The target was a DUF1320 domain-containing protein, or possibly one domain of it: MLVQPSELNTELYPEVIAAITRSNPSETLSQIKAAEDFCKSYLFKYDLKALFGDDTTEPATAPTVVDENLKKTVKVIASYWLVRKANPNVNLDLFREDWELMIGNKEVPGWLYDIKEGNINPDWPYKQDDPETPEDESEVNDGVFWGSNQKRTQRF

The starting design was a 75-residue minibinder: SRERLIQRAKLLIIVVRNYLQQNEDADDEDEEIDSEFIRTLERLERELDDIDDDEAENLKRSIRSLIRILRRRLQ

The two are predicted to dock like this:
Amino acid sequence: MLVQPSELNTELYPEVIAAITRSNPSETLSQIKAAEDFCKSYLFKYDLKALFGDDTTEPATAPTVVDENLKKTVKVIASYWLVRKANPNVNLDLFREDWELMIGNKEVPGWLYDIKEGNINPDWPYKQDDPETPEDESEVNDGVFWGSNQKRTQRF
Amino acid sequence: SRERLIQRAKLLIIVVRNYLQQNEDADDEDEEIDSEFIRTLERLERELDDIDDDEAENLKRSIRSLIRILRRRLQ
Repeated sequence: MLVQPSELNTELYPEVIAAITRSNPSETLSQIKAAEDFCKSYLFKYDLKALFGDDTTEPATAPTVVDENLKKTVKVIASYWLVRKANPNVNLDLFREDWELMIGNKEVPGWLYDIKEGNINPDWPYKQDDPETPEDESEVNDGVFWGSNQKRTQRF
Repeated sequence: SRERLIQRAKLLIIVVRNYLQQNEDADDEDEEIDSEFIRTLERLERELDDIDDDEAENLKRSIRSLIRILRRRLQ
């Protein structure tokens, strides 16, 4: 996971978290996982295991690229969903400024929307779409990488 | 910023009201949460003193009411 439950204290007072989670201690983790999955839907062209780690492995694999703005985005989403679950009269208007800046949409683009559309291109690893093939290694024999363009590292 | 402070105050007021409604009968496990809410509400009240408009006054009135309720629970 990119964000740990203890990191939400930057967005929510600790007593707010404590009040919300006293009957359901796993709720913070659950909302963080949902928020990370939400962000993944904007970032499908990147190496998601590098950005978010891999919780299906044992032990869980940590992310290798820790982007602080991505952490902030996950925290904002998870904090809103956590608060709203226990407080259904909270609405997005109380979080609107952060939401518009970090997520956005077609009408009012934000950071995630602009990444999805290719308007912002963070220096992150792209998803590998092939297994390694001998044809690219054949440039070592014919098969020289020195003069080939770098297409194997760019997916869009 | 003024808007961020107002948004934070509005959010905390909603959360504390719902917390008190869900926990009408105080118990010993609530003491730390109640004390931390009081401290944060008092800080926000002081910060709102720098804003001279009717919205800030209404928020401070709500905050004072919540502080009184929380203090009574700690007695």

The site had two sides. One ran along the target's Leu12, Tyr13, Glu15, Val16, Ala18, Ala19 and Arg22, largely a helix with loop residues at its ends. The other took in helical Val83 and Ala86, a loop carrying Asn87, Asn89 and Val90, and a helical stretch from Asp93 to Asp98. The binder's first helix reached both sides, while its second helix and the connecting loop faced the first side.

Every structure and binding effect here came from computational prediction, so treat them as plausible guesses rather than measurements. Each design was built on and compared with the best one so far, which I call the template.

## Design 1: Val15 to Ala

Carrying Val15 to Ala, the binder was predicted to bind much more weakly than the template. Val15, in the binder's first helix, had packed against the target's Val16, and with alanine the complex had no reliable predicted arrangement. Alanine suits a helix but lacks valine's two branching methyl groups, so it probably left a gap in a close hydrophobic fit. The starting design remained the template.

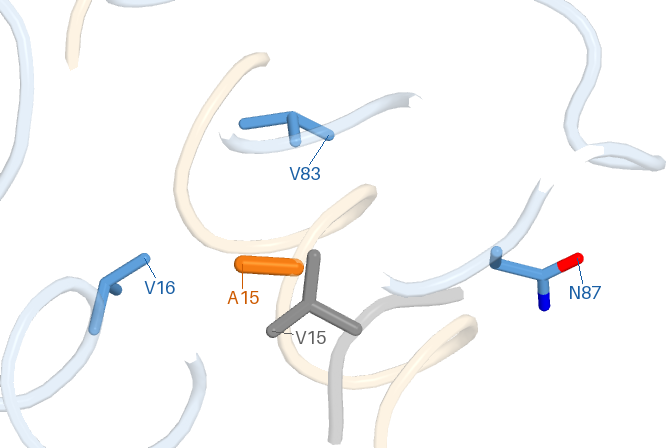
Binder Val15 to Ala near target Val16, Val83 and Asn87, with the old side chain gray, the new one orange and the target's residues blue. In every panel, a dashed line is a polar contact in that particular model; the text counts only contacts that most of the models share.

## Design 2: Tyr19 to Trp

The Tyr19 to Trp mutation was about neutral for predicted affinity. Tyr19, late in the first helix, had rested on the target's Ala19. Tryptophan kept that contact and also reached the target's Arg22. A broad indole ring is a reasonable partner for arginine, but the added contact brought no clear benefit in this design, and the mutation was not kept.

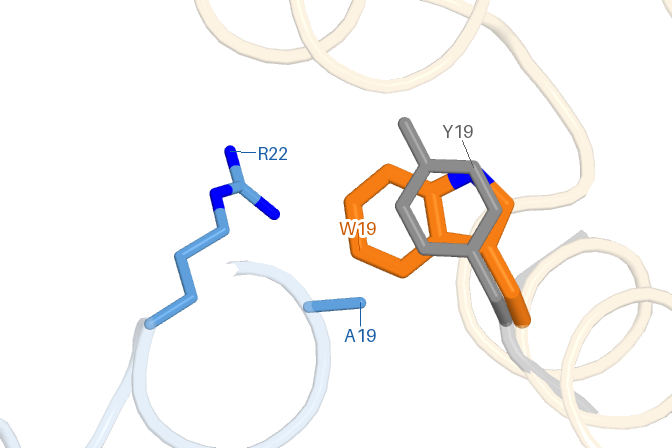
Binder Tyr19 to Trp beside target Ala19 and Arg22.

## Design 3: Glu36 to Asp and Phe37 to Tyr

Given Glu36 to Asp and Phe37 to Tyr, predicted binding dropped sharply, and the binder could not be placed with confidence. In the template's second helix, Glu36 lay against the target's Glu15 despite their like charges, while Phe37 covered target Glu15, Val16 and Ala19. Aspartate retained the negative charge on a shorter side chain, and tyrosine added a hydroxyl to a ring in mostly nonpolar surroundings. Either could have been responsible, and both were discarded.

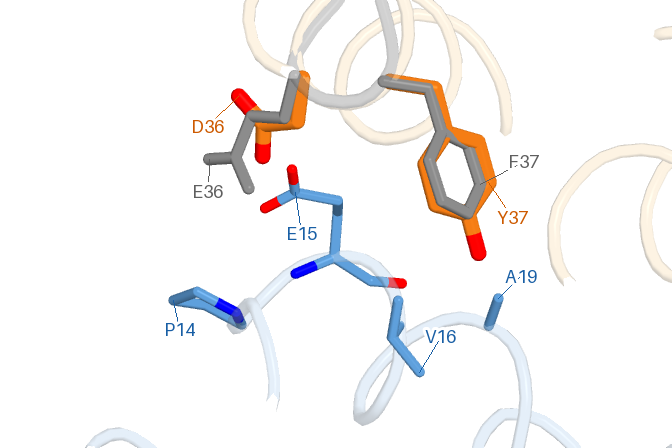
Binder Glu36 to Asp and Phe37 to Tyr, laid onto the earlier design's pose, with target Pro14, Glu15, Val16 and Ala19.

## Design 4: Leu12 to Phe

With Leu12 to Phe, the design was expected to be a far weaker binder than the template. The binder's Leu12, in the first helix, had packed against the target's Tyr13. An aromatic pair might sound attractive, but no dependable binding pose emerged. My inference is that the larger, flatter ring did not fit the space leucine occupied. Leucine stayed.

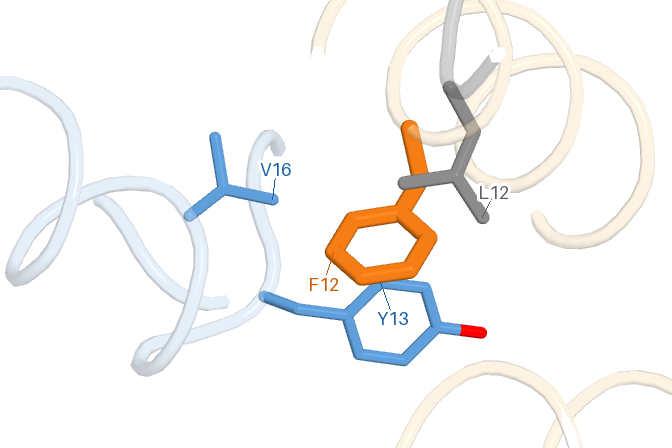
Binder Leu12 to Phe next to target Tyr13 and Val16.

## Design 5: Glu29 to Ile and Glu36 to Gln

Together, Glu29 to Ile and Glu36 to Gln greatly reduced predicted affinity and left the docking uncertain. In the binder's second helix, Glu29 had only grazed the target's Arg22, and Glu36 had sat against the target's Glu15. Glutamine should have eased the repulsion there, while isoleucine replaced an acid near a positive charge with a branched hydrocarbon. The old contacts did not settle which mutation did the damage, and neither was kept.

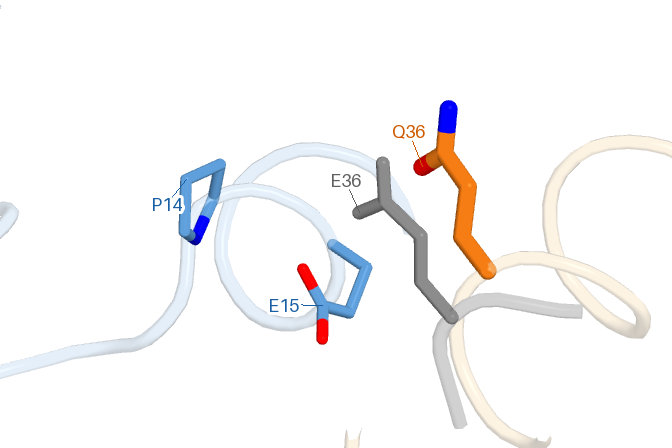
Binder Glu36 to Gln near target Pro14 and Glu15.

## Design 6: Leu44 to Glu

Predicted binding fell steeply with Leu44 to Glu. This second-helix leucine had made only marginal contact with the target's Tyr13, yet its replacement left no trustworthy model of the complex. So small a contact hardly explained the loss. Leu44 may have helped hold the binder's helices together, a job that charged glutamate would do poorly. The template was unchanged.

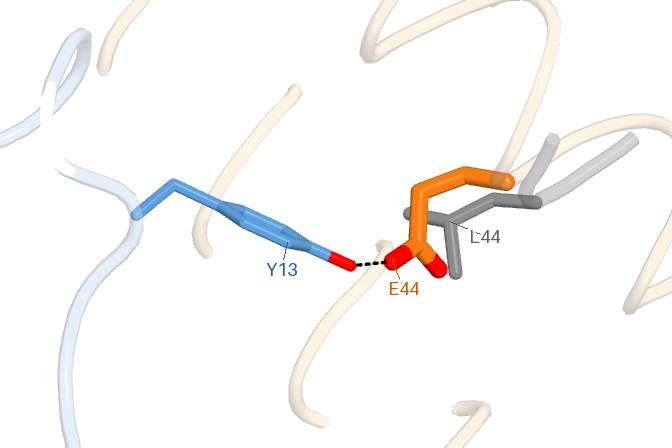
Binder Leu44 to Glu near target Tyr13.

## Design 7: Thr40 to Val

Carrying Thr40 to Val, the binder was modelled as much weaker than the template. From the second helix, Thr40 had packed against the target's Tyr13 and hydrogen-bonded to its Glu15. Valine has nearly the same shape, with a methyl in place of the hydroxyl, but it gave no convincing pose. That pointed to the hydrogen bond as the important feature, and threonine was retained.

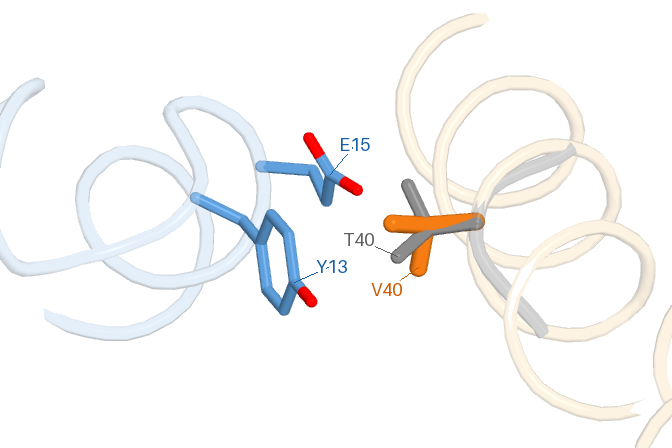
Binder Thr40 to Val, laid onto the earlier design's pose, with target Tyr13 and Glu15.

## Design 8: Leu12 to Tyr

The Leu12 to Tyr mutation cut predicted affinity severely. In place of the binder's leucine resting on target Tyr13, there was again no reliable bound arrangement. Since phenylalanine had fared similarly, the likelier problem was the bulk and shape of the ring rather than tyrosine's hydroxyl. This mutation was also dropped.

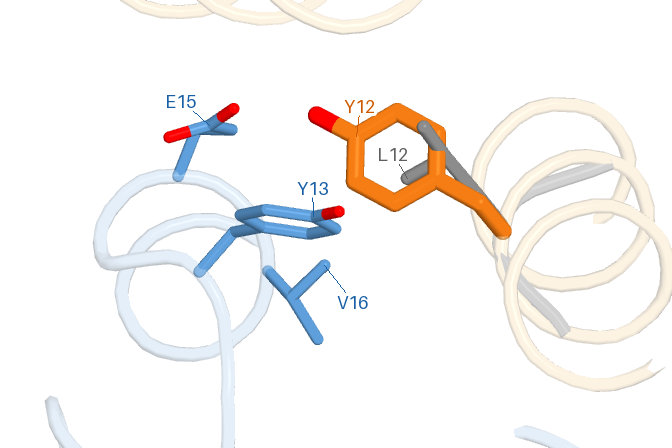
Binder Leu12 to Tyr, laid onto the earlier design's pose, with target Tyr13, Glu15 and Val16.

## Design 9: Gln7 to Asn

Given Gln7 to Asn, predicted binding rose. Gln7, early in the first helix, had just brushed the target's Asp93 and Leu94. The shorter asparagine settled against Leu94, and farther along the helix the binder's Ile14 gained a contact with target Val90. Trimming one methylene while keeping the amide may have let the helix sit more snugly on this side of the site. This design became the template.

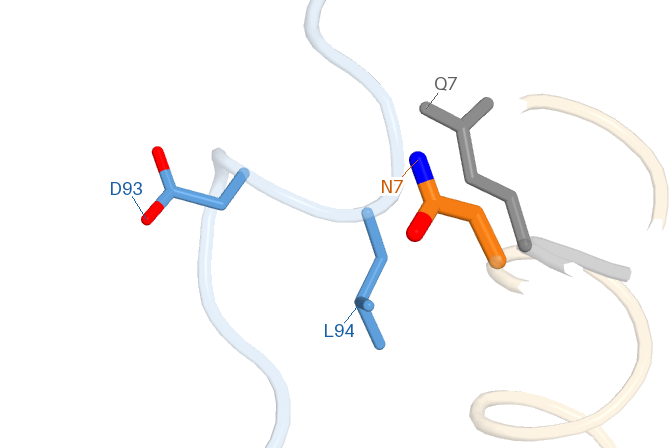
Binder Gln7 to Asn beside target Asp93 and Leu94.

## Design 10: Asn18 to Thr and Phe37 to Lys

With Asn18 to Thr and Phe37 to Lys, the design was expected to bind far more weakly than the new template, and its position on the target was uncertain. The binder's Asn18, in the first helix, had hydrogen-bonded to the target's Asn87 and Asn89, which shorter threonine would struggle to reproduce. Lysine put a charge where Phe37 had covered target Glu15, Val16 and Ala19. With both sides of the site disturbed, the blame could not be divided, and neither mutation went forward.

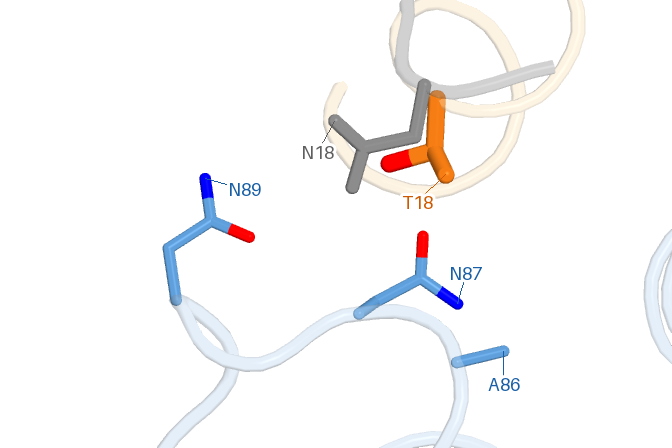
Binder Asn18 to Thr, laid onto the earlier design's pose, with target Ala86, Asn87 and Asn89.

## Design 11: Phe37 to Met

The Phe37 to Met mutation strongly reduced computed affinity. Methionine still touched the target's Glu15 but lost phenylalanine's packing against Val16 and Ala19. This isolated position 37 and suggested that being hydrophobic was not enough, since a slim, flexible chain did not cover the same surface as the ring. Phe37 stayed in the template.

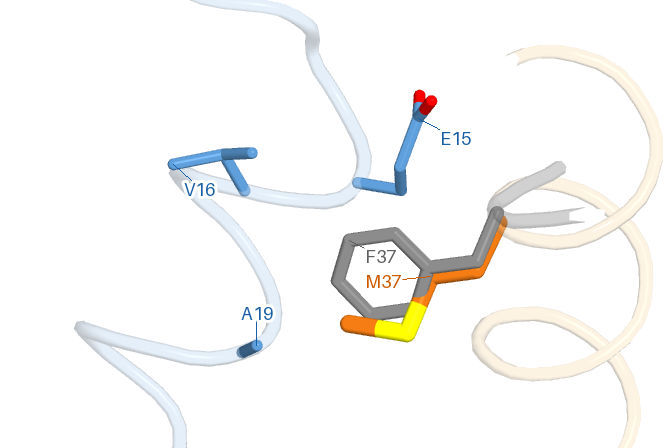
Binder Phe37 to Met with target Glu15, Val16 and Ala19.

## Design 12: Gln22 to Ala and Glu36 to Lys

Predicted binding increased with Gln22 to Ala and Glu36 to Lys. The binder's Gln22, at the end of the first helix, had scarcely touched target Ala86, and alanine made no lasting target contact. Lys36 still lay against target Glu15, now without the like-charge conflict, although no salt bridge appeared. An unfavorable approach between binder Glu3 and target Glu97 also disappeared. Charge relief was a plausible explanation, but alanine may have contributed too. Both mutations entered the template.

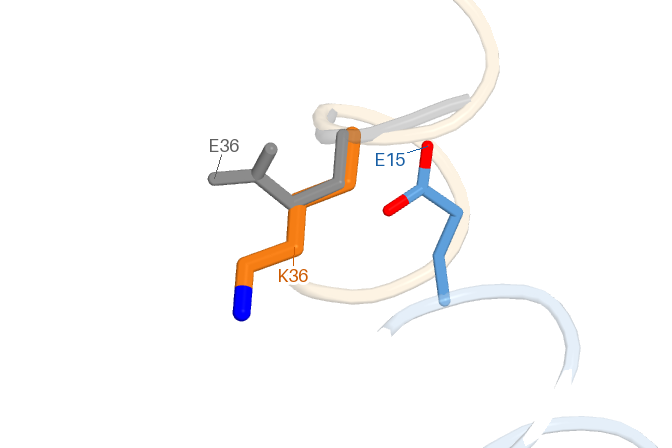
Binder Glu36 to Lys beside target Glu15.

## Design 13: Lys36 to Asn

Carrying Lys36 to Asn, the binder was predicted to be weaker than the template. Asparagine maintained the packing against target Glu15, but binder Glu3 again came close to target Glu97. As only position 36 had been mutated, the comparison supported lysine there, perhaps because its length and positive charge suited the acidic neighbor better than a short, neutral amide did. Lys36 was kept.

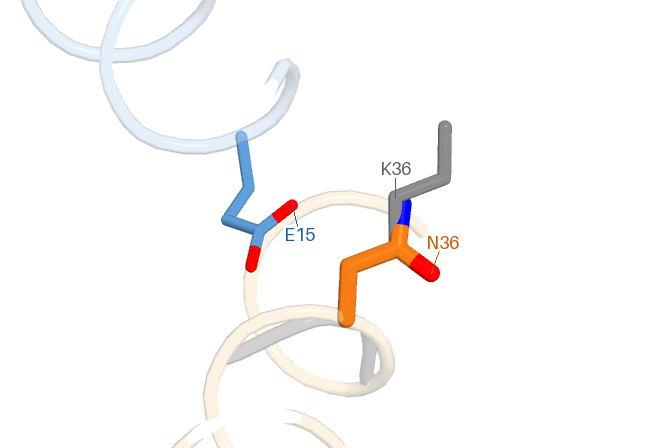
Binder Lys36 to Asn beside target Glu15.

## Design 14: Tyr19 to Trp

On the current template, Tyr19 to Trp enhanced predicted affinity. As in design 2, tryptophan preserved the contact with target Ala19 and extended to target Arg22, where its ring could lie against the long side chain. The local contacts did not explain why the same mutation had been neutral before. The binder had since acquired Asn7, Ala22 and Lys36, so the benefit apparently depended on that background. Trp19 was carried forward.

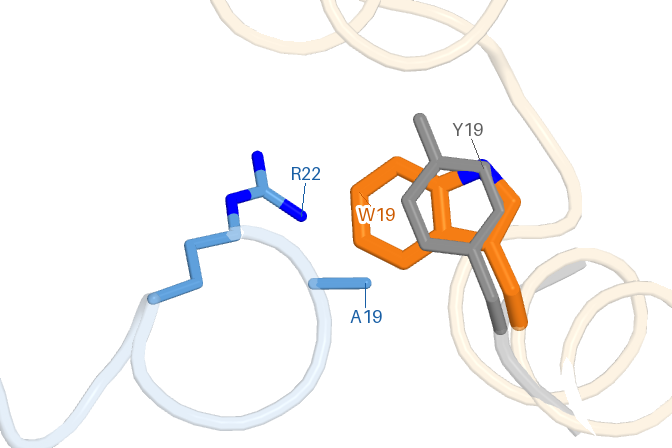
Binder Tyr19 to Trp with target Ala19 and Arg22.

## Design 15: Arg4 to Glu

Given Arg4 to Glu, modelled binding dropped a long way. Near the start of the first helix, Arg4 had formed salt bridges with the target's Glu97 and Asp98. Glutamate held no stable target contact, and the neighboring binder Glu3 lost its salt bridge to target Arg96. Facing an acidic patch with another acid probably loosened this whole end of the helix. Arg4 remained.

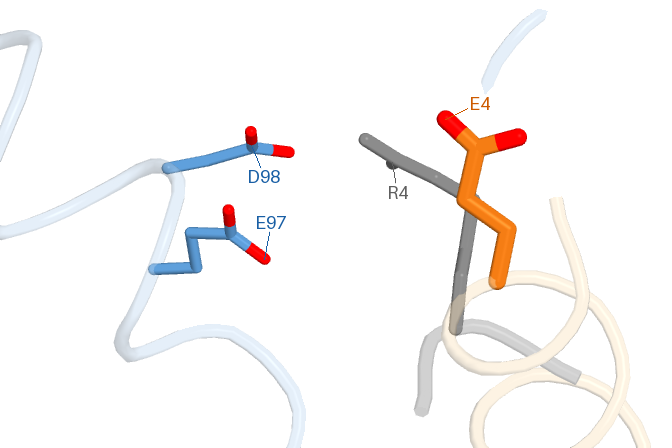
Binder Arg4 to Glu near target Glu97 and Asp98.

## Design 16: Asn7 to Leu and Glu29 to Leu

With Asn7 to Leu and Glu29 to Leu, the design was expected to be a much weaker binder than the template. Leu7 still packed against target Leu94, but Leu29 gave up the salt bridge that Glu29 by now made with target Arg22.

Elsewhere, binder Thr40 gained packing against target Glu15, while the first helix lost the links from Glu3 to target Arg96, Arg4 to target Glu97 and Leu11 to target Val90. That suggested a shift in how the binder sat, though neither mutation could be singled out. Both were discarded.

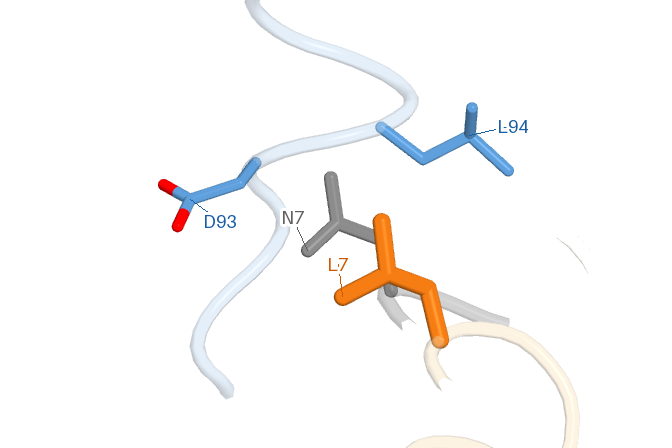
Binder Asn7 to Leu beside target Asp93 and Leu94.

## Design 17: Leu12 to Val and Phe37 to Asn

The combination of Leu12 to Val and Phe37 to Asn sharply lowered predicted affinity, leaving no credible pose. Valine shortened the binder side chain that had reached target Tyr13, and asparagine replaced the ring over target Glu15, Val16 and Ala19 with a small polar group. Both probably thinned the packing on the same side of the site, but their effects could not be separated. The template stood.

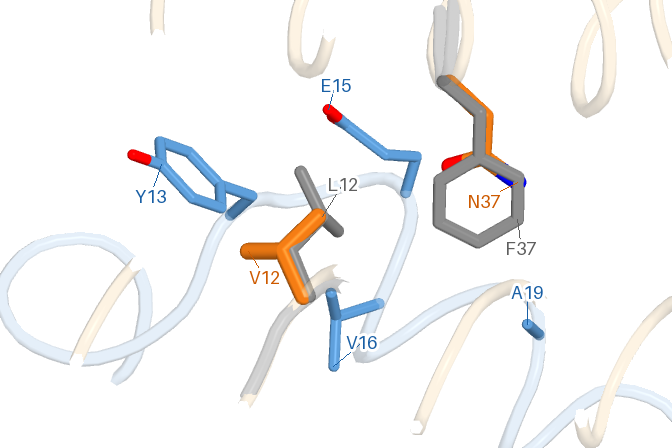
Binder Leu12 to Val and Phe37 to Asn, laid onto the earlier design's pose, with target Tyr13, Glu15, Val16 and Ala19.

## Design 18: Ile14 to Val and Glu29 to Asp

Predicted binding declined heavily with Ile14 to Val and Glu29 to Asp, although each mutation removed just one carbon. Val14 still touched target Val90. Asp29 kept the negative charge but lost the salt bridge to target Arg22, presumably for lack of reach, and binder Glu3 lost its pairing with target Arg96. A looser fit at position 14 could also have contributed. Neither mutation was kept.

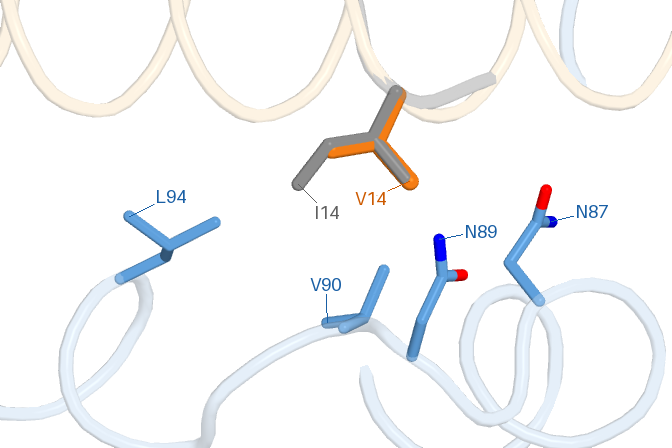
Binder Ile14 to Val with target Asn87, Asn89, Val90 and Leu94.

## The final design

Design 14 was the best overall, combining Gln7 to Asn, Tyr19 to Trp, Gln22 to Ala and Glu36 to Lys. It had a confidently modelled interface and was predicted to bind far better than the starting design, even though binder Glu3 again sat near target Glu97.

Its sequence was: SRERLINRAKLLIIVVRNWLQANEDADDEDEEIDSKFIRTLERLERELDDIDDDEAENLKRSIRSLIRILRRRLQ

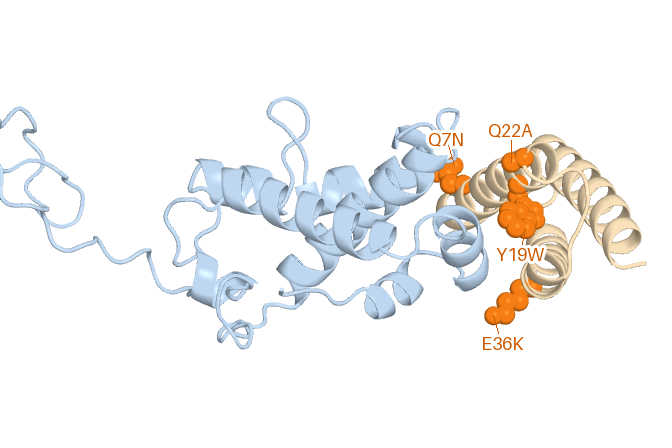
The whole final complex, with the target pale blue, the binder pale orange and the side chains that differ from the start shown as orange spheres.

## What the target wanted

The predictions favored closely fitted hydrophobic side chains around the target's Tyr13, Val16 and Ala19, supplied by binder Leu12, Val15 and Phe37. On the other side, binder Leu11 and Ile14 covered target Val90, with Leu11 also reaching Leu94 and Phe95. A short amide at binder position 7 was preferred to glutamine beside target Leu94, and tryptophan at 19 helped against target Ala19 and Arg22, though only in the later background.

Among polar contacts, the predictions favored binder Arg4 facing target Glu97 and Asp98, and both Thr40's hydroxyl and Lys36 beside target Glu15. The best model also had binder Asn18 hydrogen-bonding to target Asn87 and Asn89, and binder Asn23, Asp27, Glu29 and Asp30 gathered around target Arg22. Asn18 and Glu29 looked worth preserving, although they were only mutated alongside other residues.

The binder changes that the predictions most clearly disfavored were aromatic rings at 12, shrinking Val15, replacing the Phe37 ring with a flexible chain, removing Thr40's hydroxyl, and putting an acid at 4 or 44.